Designing a nanobody against a START-like domain

The surface this nanobody covers combines helix, strand and loop, with aromatic and leucine side chains lying among several acidic ones. It belongs to a START-like domain-containing protein from Spirosomataceae. Every structure and outcome here is a model's prediction, and no binding has been measured.

The target: MTKHKFVTEFPFKTSPKVLFNYINSAGGLQQWFANHVSIDSDQNYIFEWDETLHKATHVSRPGKSARFDFLDADEGNSLEFKLILGELDGSTYLRISDTSDNDDDDELQDLWEGLISDLKDIVGG

The starting nanobody: QVQLVESGGGLVQAGGSLRLSCAASGSNTSFLFVGWYRQAPGKQRELVAAIIYQEPIEYADSVKGRFTLSRDNAKNTVYLQMNSLKPEDTAVYYCNVANARSYWGQGTQVTVSS

Folding the sequences together gives this model.
């Protein structure tokens, strides 16, 4: 099955420095994205949702982006968070690129809106 | 705060069908993990079917081809269509959803008679 890439963006009022911690660290991601997040000895991220573990490689561009490429049963799936500064309005935008077998853009948009709503509650907008 | 309401359980003869529903309500009803677990008397709880972030829907081997997980996001509801039911499918079925926090329904009884 061909993987489908879904892209969406959300504006944030908080600074890029604060927001970056929530998209690029185990402790930050654990606050809104997964039940538990840890990093193994090979520097792979391990996301846990209720007894299920999902391992991904991690590539960071400090202050700019975090990319996770999933492994094993999840191979071919990926997630990229990219911070974009709106030069005209000064807002920080979070671009989410979500590659998976899910090709239902309306479902994916609803999913990310809910997740980002939780993140906004944590970081203050 | 999220609340899950399960329905659709009951008594059915072997070979029959049931459709379980799990309706979510609360401040955020979008979840990366959505699934059904079941627990038969004296047995460990087992995952039956799940939509796990960025993965194909997973099914337990014992239900593949017979059970179908689906989602209606407009109703914030997840369904488990159970066809060709067998006595060994008898269990309490639990709806479970998660992002950073997990939520569980109270369970709905499914009993499959010979």
């Amino acid at each position: 099955m061909t993987k489908h890439k879904f892209v969406t963006e959300f504006p944030f009022k908080t600074s890029p420095k604060v927001l970056f911690n929530y998209i690029n660290s185990a402790g930050g991601l654990q606050q809104w994205f997964a039940n538990h997040v840890s990093i193994d000895s090979d520097q792979n991220y391990i996301f846990e949702w209720d007894e299920t573990l999902h391992k991904a490689t991690h590539v960071s561009r400090p202050g700019k982006s975090a990319r996770f490429d999933f492994l094993d049963a999840d191979e071919g799936n990926s997630l990229e968070f990219k911070l974009i500064l709106g030069e005209l309005d000064g807002s920080t935008y979070l671009r989410i690129s979500d590659t998976s077998d899910n090709d239902d853009d309306d479902e994916l948009q609803d999913l990310w809106e809910g997740l980002i709503s939780d993140l906004k509650d944590i970081v203050g907008g | 705060q999220v609340q899950l309401v399960e329905s659709g359980g009951g008594l059915v003869q072997a070979g029959g069908s049931l459709r379980l529903s799990c309706a979510a309500s609360g401040s955020n009803t979008s979840f990366l993990f959505v699934g059904w677990y079941r627990q038969a008397p004296g047995k460990q709880r087992e995952l039956v079917a799940a939509i796990i972030y960025q993965e194909p829907i997973e099914y337990a081997d014992s239900v593949k081809g017979r059970f179908t997980l689906s989602r209606d996001n407009a109703k914030n509801t997840v369904y488990l269509q159970m066809n060709s039911l067998k006595p060994e499918d008898t269990a309490v079925y639990y709806c479970n959803v998660a992002n950073a926090r997990s939520y569980w329904g109270q369970g709905t009884q499914v009993t499959v008679s010979s």

Numbering is sequential along each chain, with no antibody scheme applied. Substitutions are always in the binder, and each variant is built on and compared with the best design so far.

What does histidine do in place of Pro56, a CDR2 residue with no steady target contact? The model finds this variant more likely to bind, and it is carried forward. His56 only grazes the target's Ala73 and Asp74, while its neighbors gain and lose contacts, so the cause is unclear.

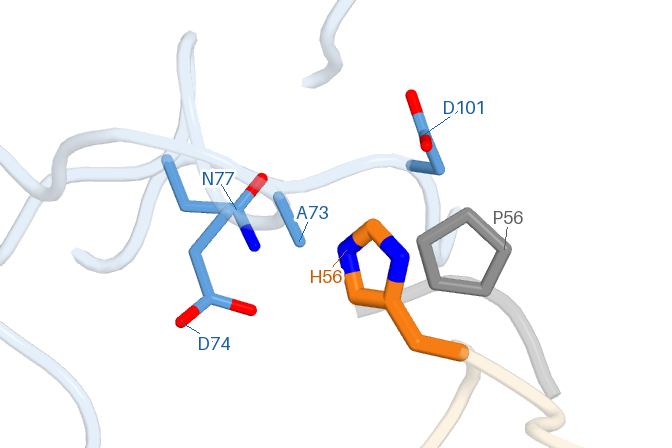
Histidine in place of Pro56 near target Ala73 and Asp74, with the old side chain gray, the new orange and target residues blue. Each close-up shows one of several predicted models, with close polar atoms joined by dashes; a bond that most other predictions lack is treated as absent in the text.

What about histidine in place of Phe33 in CDR1, with tyrosine in place of Asn96 in CDR3? Phe33 rests against the target's Trp49, Asp50 and Thr52, and Asn96 hydrogen-bonds to Asp50. Predicted binding becomes far less likely. The model cannot place the nanobody reliably, and either substitution could be responsible.

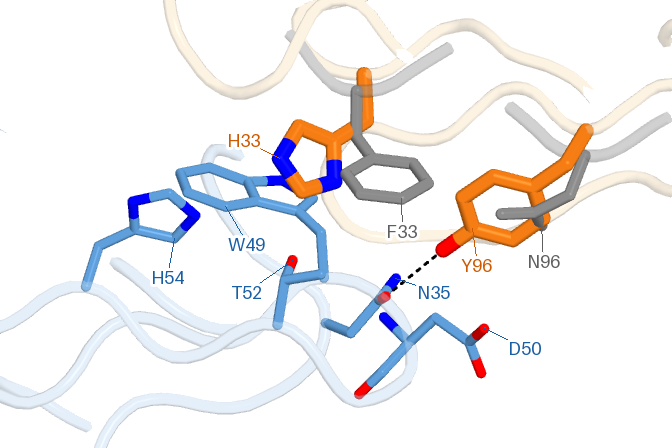
Histidine at 33 and tyrosine at 96, with target Trp49, Asp50 and Thr52.

Suppose glycine goes in place of Asn96, the partner of target Asp50, with nothing else changed? By the model, the variant is far less likely to bind and has no dependable pose. Glycine may leave a gap against Asp50 or loosen the base of CDR3.

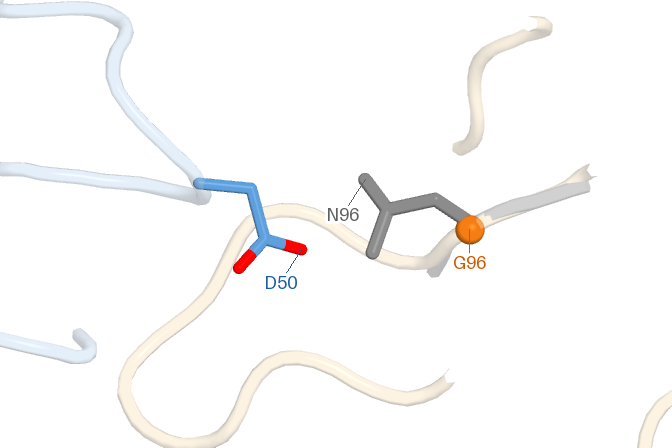
Glycine at 96, overlaid on the earlier pose beside target Asp50.

How do valine in place of Leu32, tyrosine in place of Phe33 and aspartate in place of Asn96 fare? Leu32 nestles among the target's Phe33, Trp49, Leu111 and Leu115, and the other two meet its Asp50. The computed chance of binding drops steeply, leaving the pose uncertain. Valine's shorter reach and repulsion between aspartates are both plausible causes.

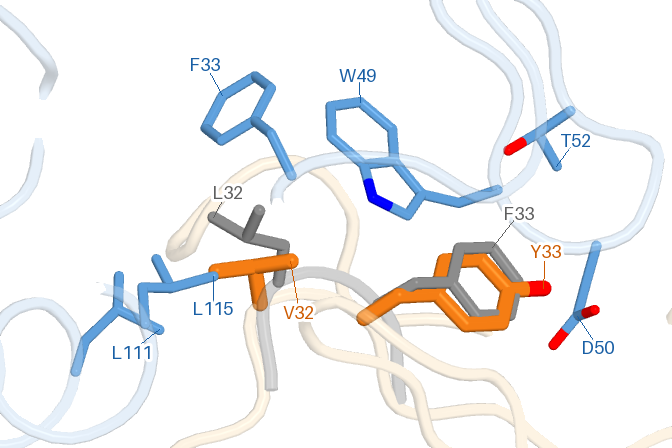
Tyrosine at 33 and valine at 32, overlaid near target Trp49, Asp50 and Leu111.

Now take arginine in place of Asn96 and proline in place of Ala98, which brushes the target's Asn35, Trp49 and Asp50. What follows? Binding is far less likely in the model, which settles on no clear arrangement. Arginine could in principle pair with Asp50, but it may not fit, or proline may distort CDR3.

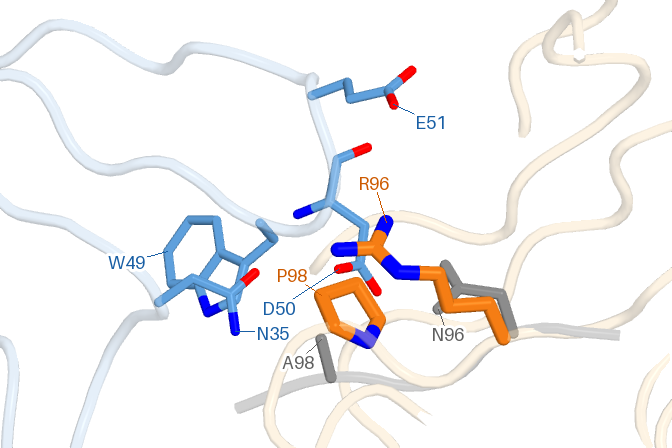
Proline at 98 and arginine at 96, overlaid near target Asn35, Trp49 and Asp50.

What if CDR3 takes serine in place of Ala98, glycine in place of Arg101 and asparagine in place of Ser102? The first two touch the target lightly, while Ser102 hydrogen-bonds to its Asn35 and Asp50. The model rates this variant far less likely to bind and cannot position it. Those hydrogen bonds or the loop's shape may be disturbed.

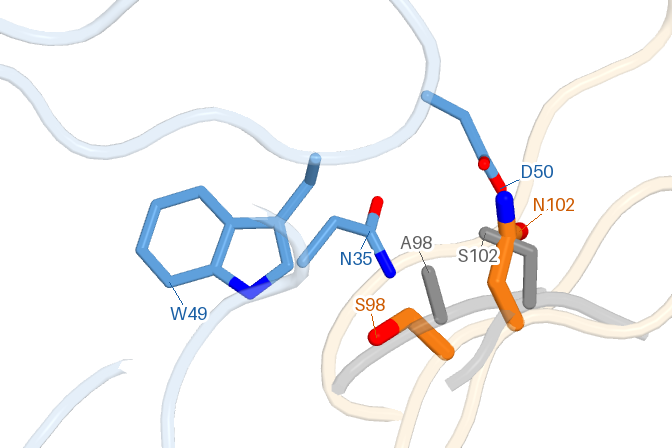
Serine at 98 and asparagine at 102, overlaid near target Asn35 and Asp50.

Consider isoleucine in place of Leu32, proline in place of Val97 and valine in place of Ala98. Leu32 occupies the hydrophobic patch, and the others barely reach target Asp50. How does the design respond? Its predicted likelihood of binding falls sharply, with no trustworthy pose. All three newcomers restrict the backbone, which might strain the loops.

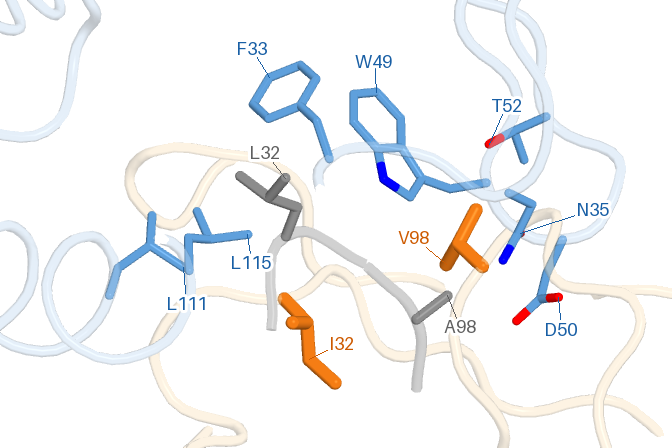
Isoleucine at 32 and valine at 98, overlaid near target Trp49, Asp50 and Leu111.

And aspartate in place of Asn28, with tryptophan in place of Phe33? In CDR1, Asn28 lies against the target's Gly114, and Phe33 against its Trp49, Asp50 and Thr52. This pair is predicted to be far less likely to bind, and its placement is unresolved. Added negative charge near target Asp118 could be at fault, as could the larger ring.

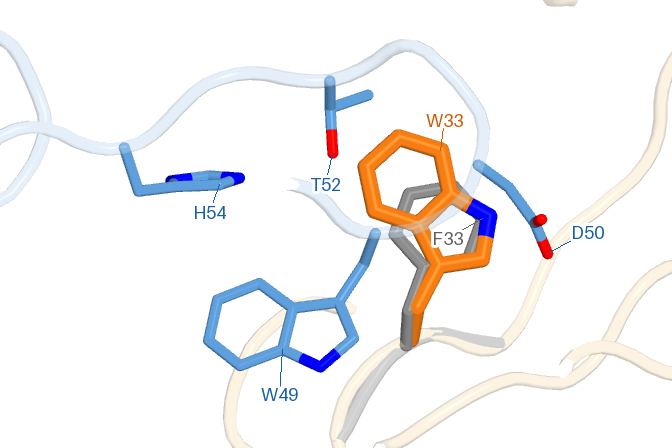
Tryptophan at 33, overlaid near target Trp49, Asp50 and Thr52.

What comes of leucine in place of Phe31 and tyrosine in place of Arg101, residues that just skim the target's Leu111 and Asn35, respectively? The model makes binding far less likely and offers no firm pose. Such faint contacts do not explain this; perhaps one of these residues supports its own loop.

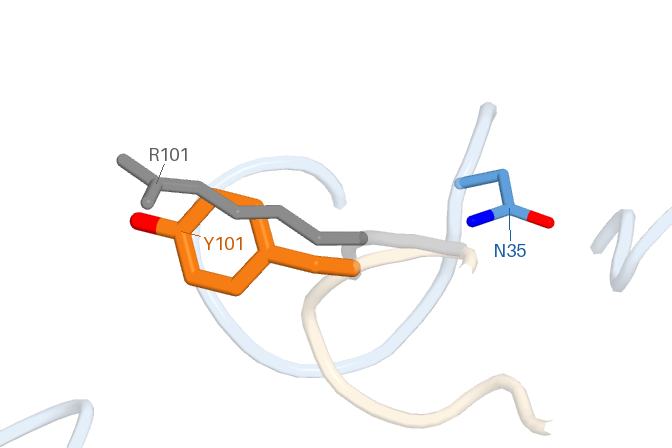
Tyrosine at 101, overlaid near target Asn35.

How about arginine in place of Ser30, which sits against target Leu111, together with serine in place of the lightly touching Ala98? The variant is more likely to bind, by the model, and both substitutions are kept. Arg30 retains the Leu111 contact and forms a salt bridge with the target's Asp110, while Ser98 hydrogen-bonds to its Asp50. Both suit an acidic surface, so the credit cannot be divided.

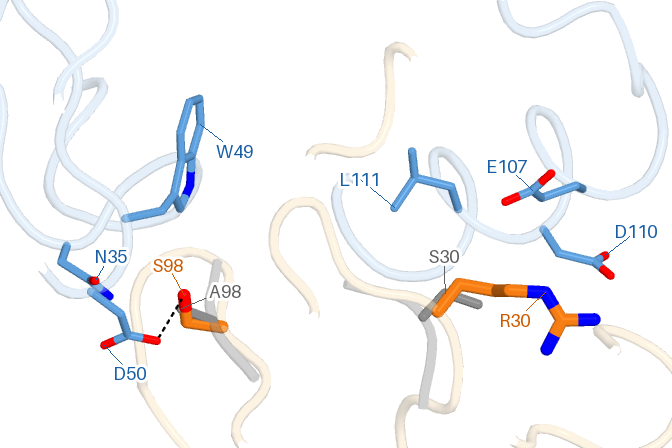
Arginine at 30 and serine at 98, with target Asp50, Asp110 and Leu111.

What happens with methionine in place of Asn96, which both touches and hydrogen-bonds to target Asp50? Modelled binding becomes more likely, making this the best design so far. Met96 lies against Asp50 without that bond. The binder's framework Tyr37 now bonds to the Asp50 side chain instead of its backbone, and Ser98 turns to target Asn35. Position 96 seems to need a well-fitting side chain more than a hydrogen bond.

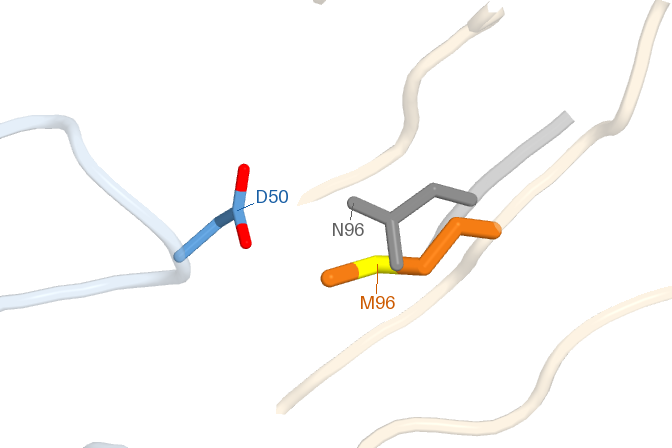
Methionine at 96 beside target Asp50.

Next come methionine in place of Glu55, proline in place of His56 and alanine in place of Ser98. Glu55 hydrogen-bonds to the target's Asn102 but sits near its like-charged Glu107; His56 makes only glancing contact, and Ser98 bonds to target Asn35. Where does this lead? The model judges binding more likely, and all three carry forward, restoring the starting residues at 56 and 98. Met55 settles against the target's His54 and Asp72. Relief of charge repulsion may contribute, though it is not tested alone.

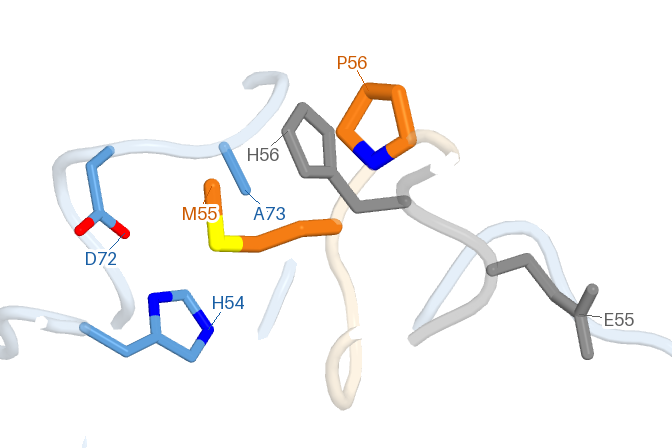
Methionine at 55 and proline at 56, with the old binder overlaid, near target His54 and Asp72.

What of histidine in place of Asn28, which hydrogen-bonds to the target's Gly114 backbone and Asp118? The variant is about as likely to bind, by the model, so Asn28 stays. Histidine makes both bonds too, which probably explains the tie.

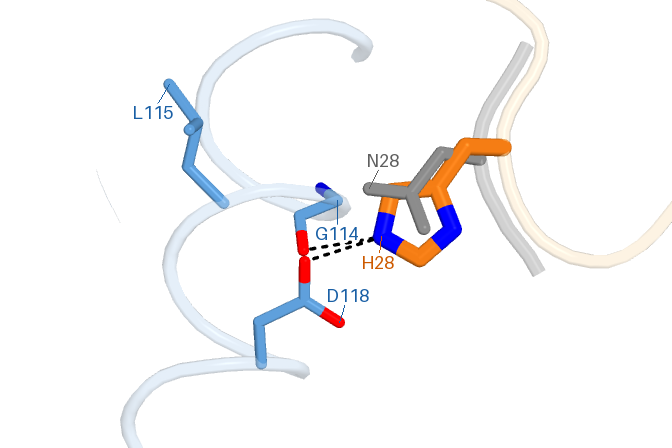
Histidine at 28 with target Gly114 and Asp118.

How does the interface take methionine in place of Leu32, in the hydrophobic patch, and threonine in place of Ser102, bonded to target Asn35? Predicted binding is less likely. Both new residues keep the same partners, though the binder's Tyr53 loses touch with the target's Phe33. A subtly poorer fit, from either substitution, is possible.

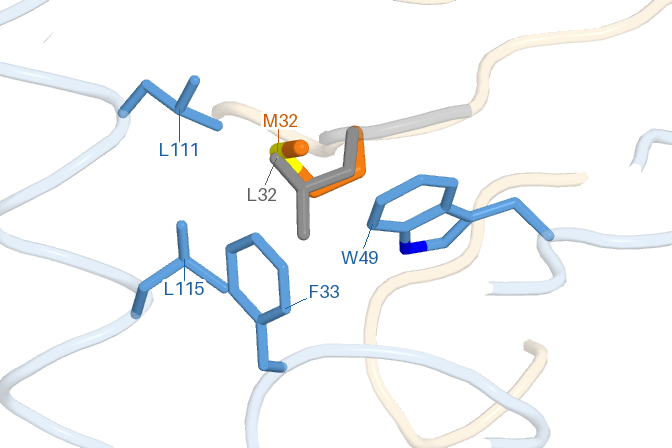
Methionine at 32 among target Phe33, Trp49, Leu111 and Leu115.

What does proline do in place of the binder's Phe33, which now leans on target Trp49? It leaves the variant far less likely to bind in the model, with no secure pose. Proline removes both an aromatic ring and a backbone NH, so packing and local shape may each suffer.

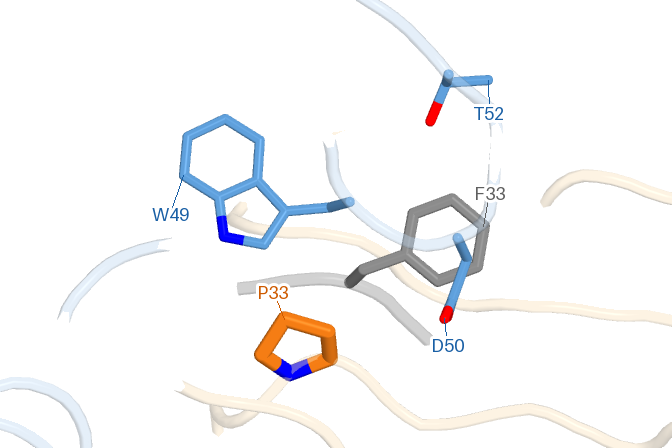
Proline at 33 near target Trp49, Asp50 and Thr52.

Suppose leucine goes in place of Phe31 and aspartate in place of Tyr53? Phe31 grazes target Leu111, whereas Tyr53, in CDR2, contacts the target's Phe33, Phe70, Leu79, Leu111 and Trp112 and hydrogen-bonds to its Asp98. The computed likelihood of binding plunges, and no convincing pose emerges. A charge in that greasy pocket beside Asp98 looks costly, but Leu31 also appeared in an earlier variant that fared badly.

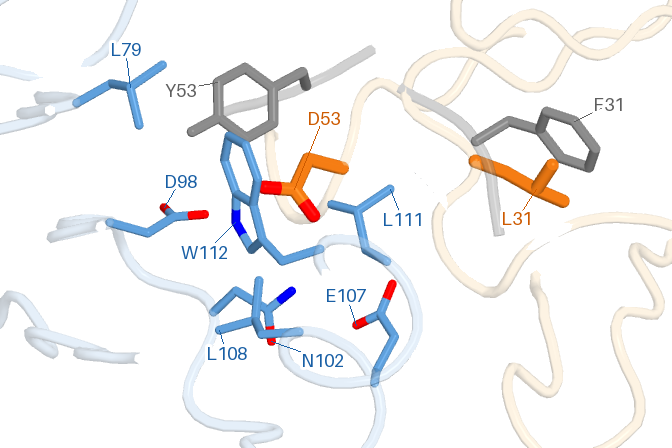
Aspartate at 53 and leucine at 31, overlaid near target Asp98, Leu111 and Trp112.

What about glycine in place of Arg30, which contacts target Leu111 and pairs with Asp110? By the model, this variant is less likely to bind. Glycine scarcely reaches the target helix, suggesting that arginine's salt bridge and packing contribute.

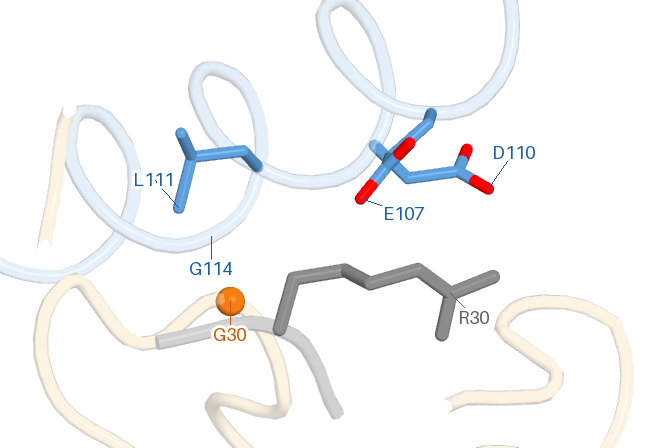
Glycine at 30 near target Asp110, Leu111 and Gly114.

The best design overall carries arginine in place of Ser30, methionine in place of Glu55 and methionine in place of Asn96. The model is confident of its interface and finds it far more likely to bind than the starting nanobody.

Its sequence: QVQLVESGGGLVQAGGSLRLSCAASGSNTRFLFVGWYRQAPGKQRELVAAIIYQMPIEYADSVKGRFTLSRDNAKNTVYLQMNSLKPEDTAVYYCMVANARSYWGQGTQVTVSS

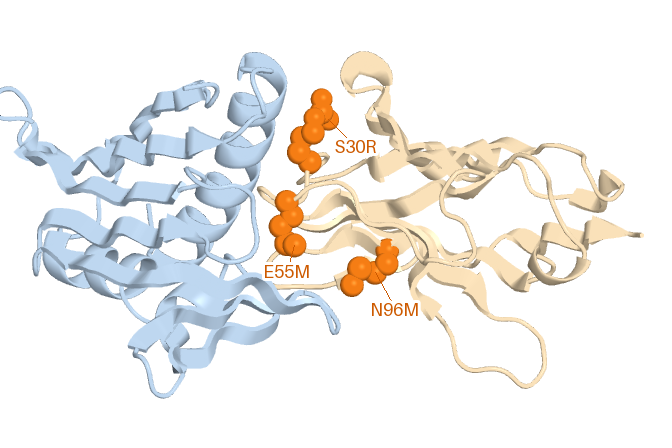
The final complex, target pale blue and binder pale orange, with side chains that differ from the start as orange spheres.

So what does this target want? The predictions favor a hydrophobic center, with the binder's Leu32, Phe33 and Tyr53 covering the target's Phe33, Trp49, Leu111 and Trp112 between them. Around it they favor arginine at 30 facing target Asp110, methionine at 96 against Asp50, and probably an uncharged side chain at 55. Asparagine or histidine serves at 28. The binder's Gln54, Arg71 and Asn99 supply further polar contacts, but are never varied.

The predictions disfavor glycine at 30 or 96 and proline at 33. Less certainly, because the evidence comes from combined substitutions, they argue against adding acidic residues to face this acidic surface, replacing Leu32 or Phe31, and putting proline into CDR3.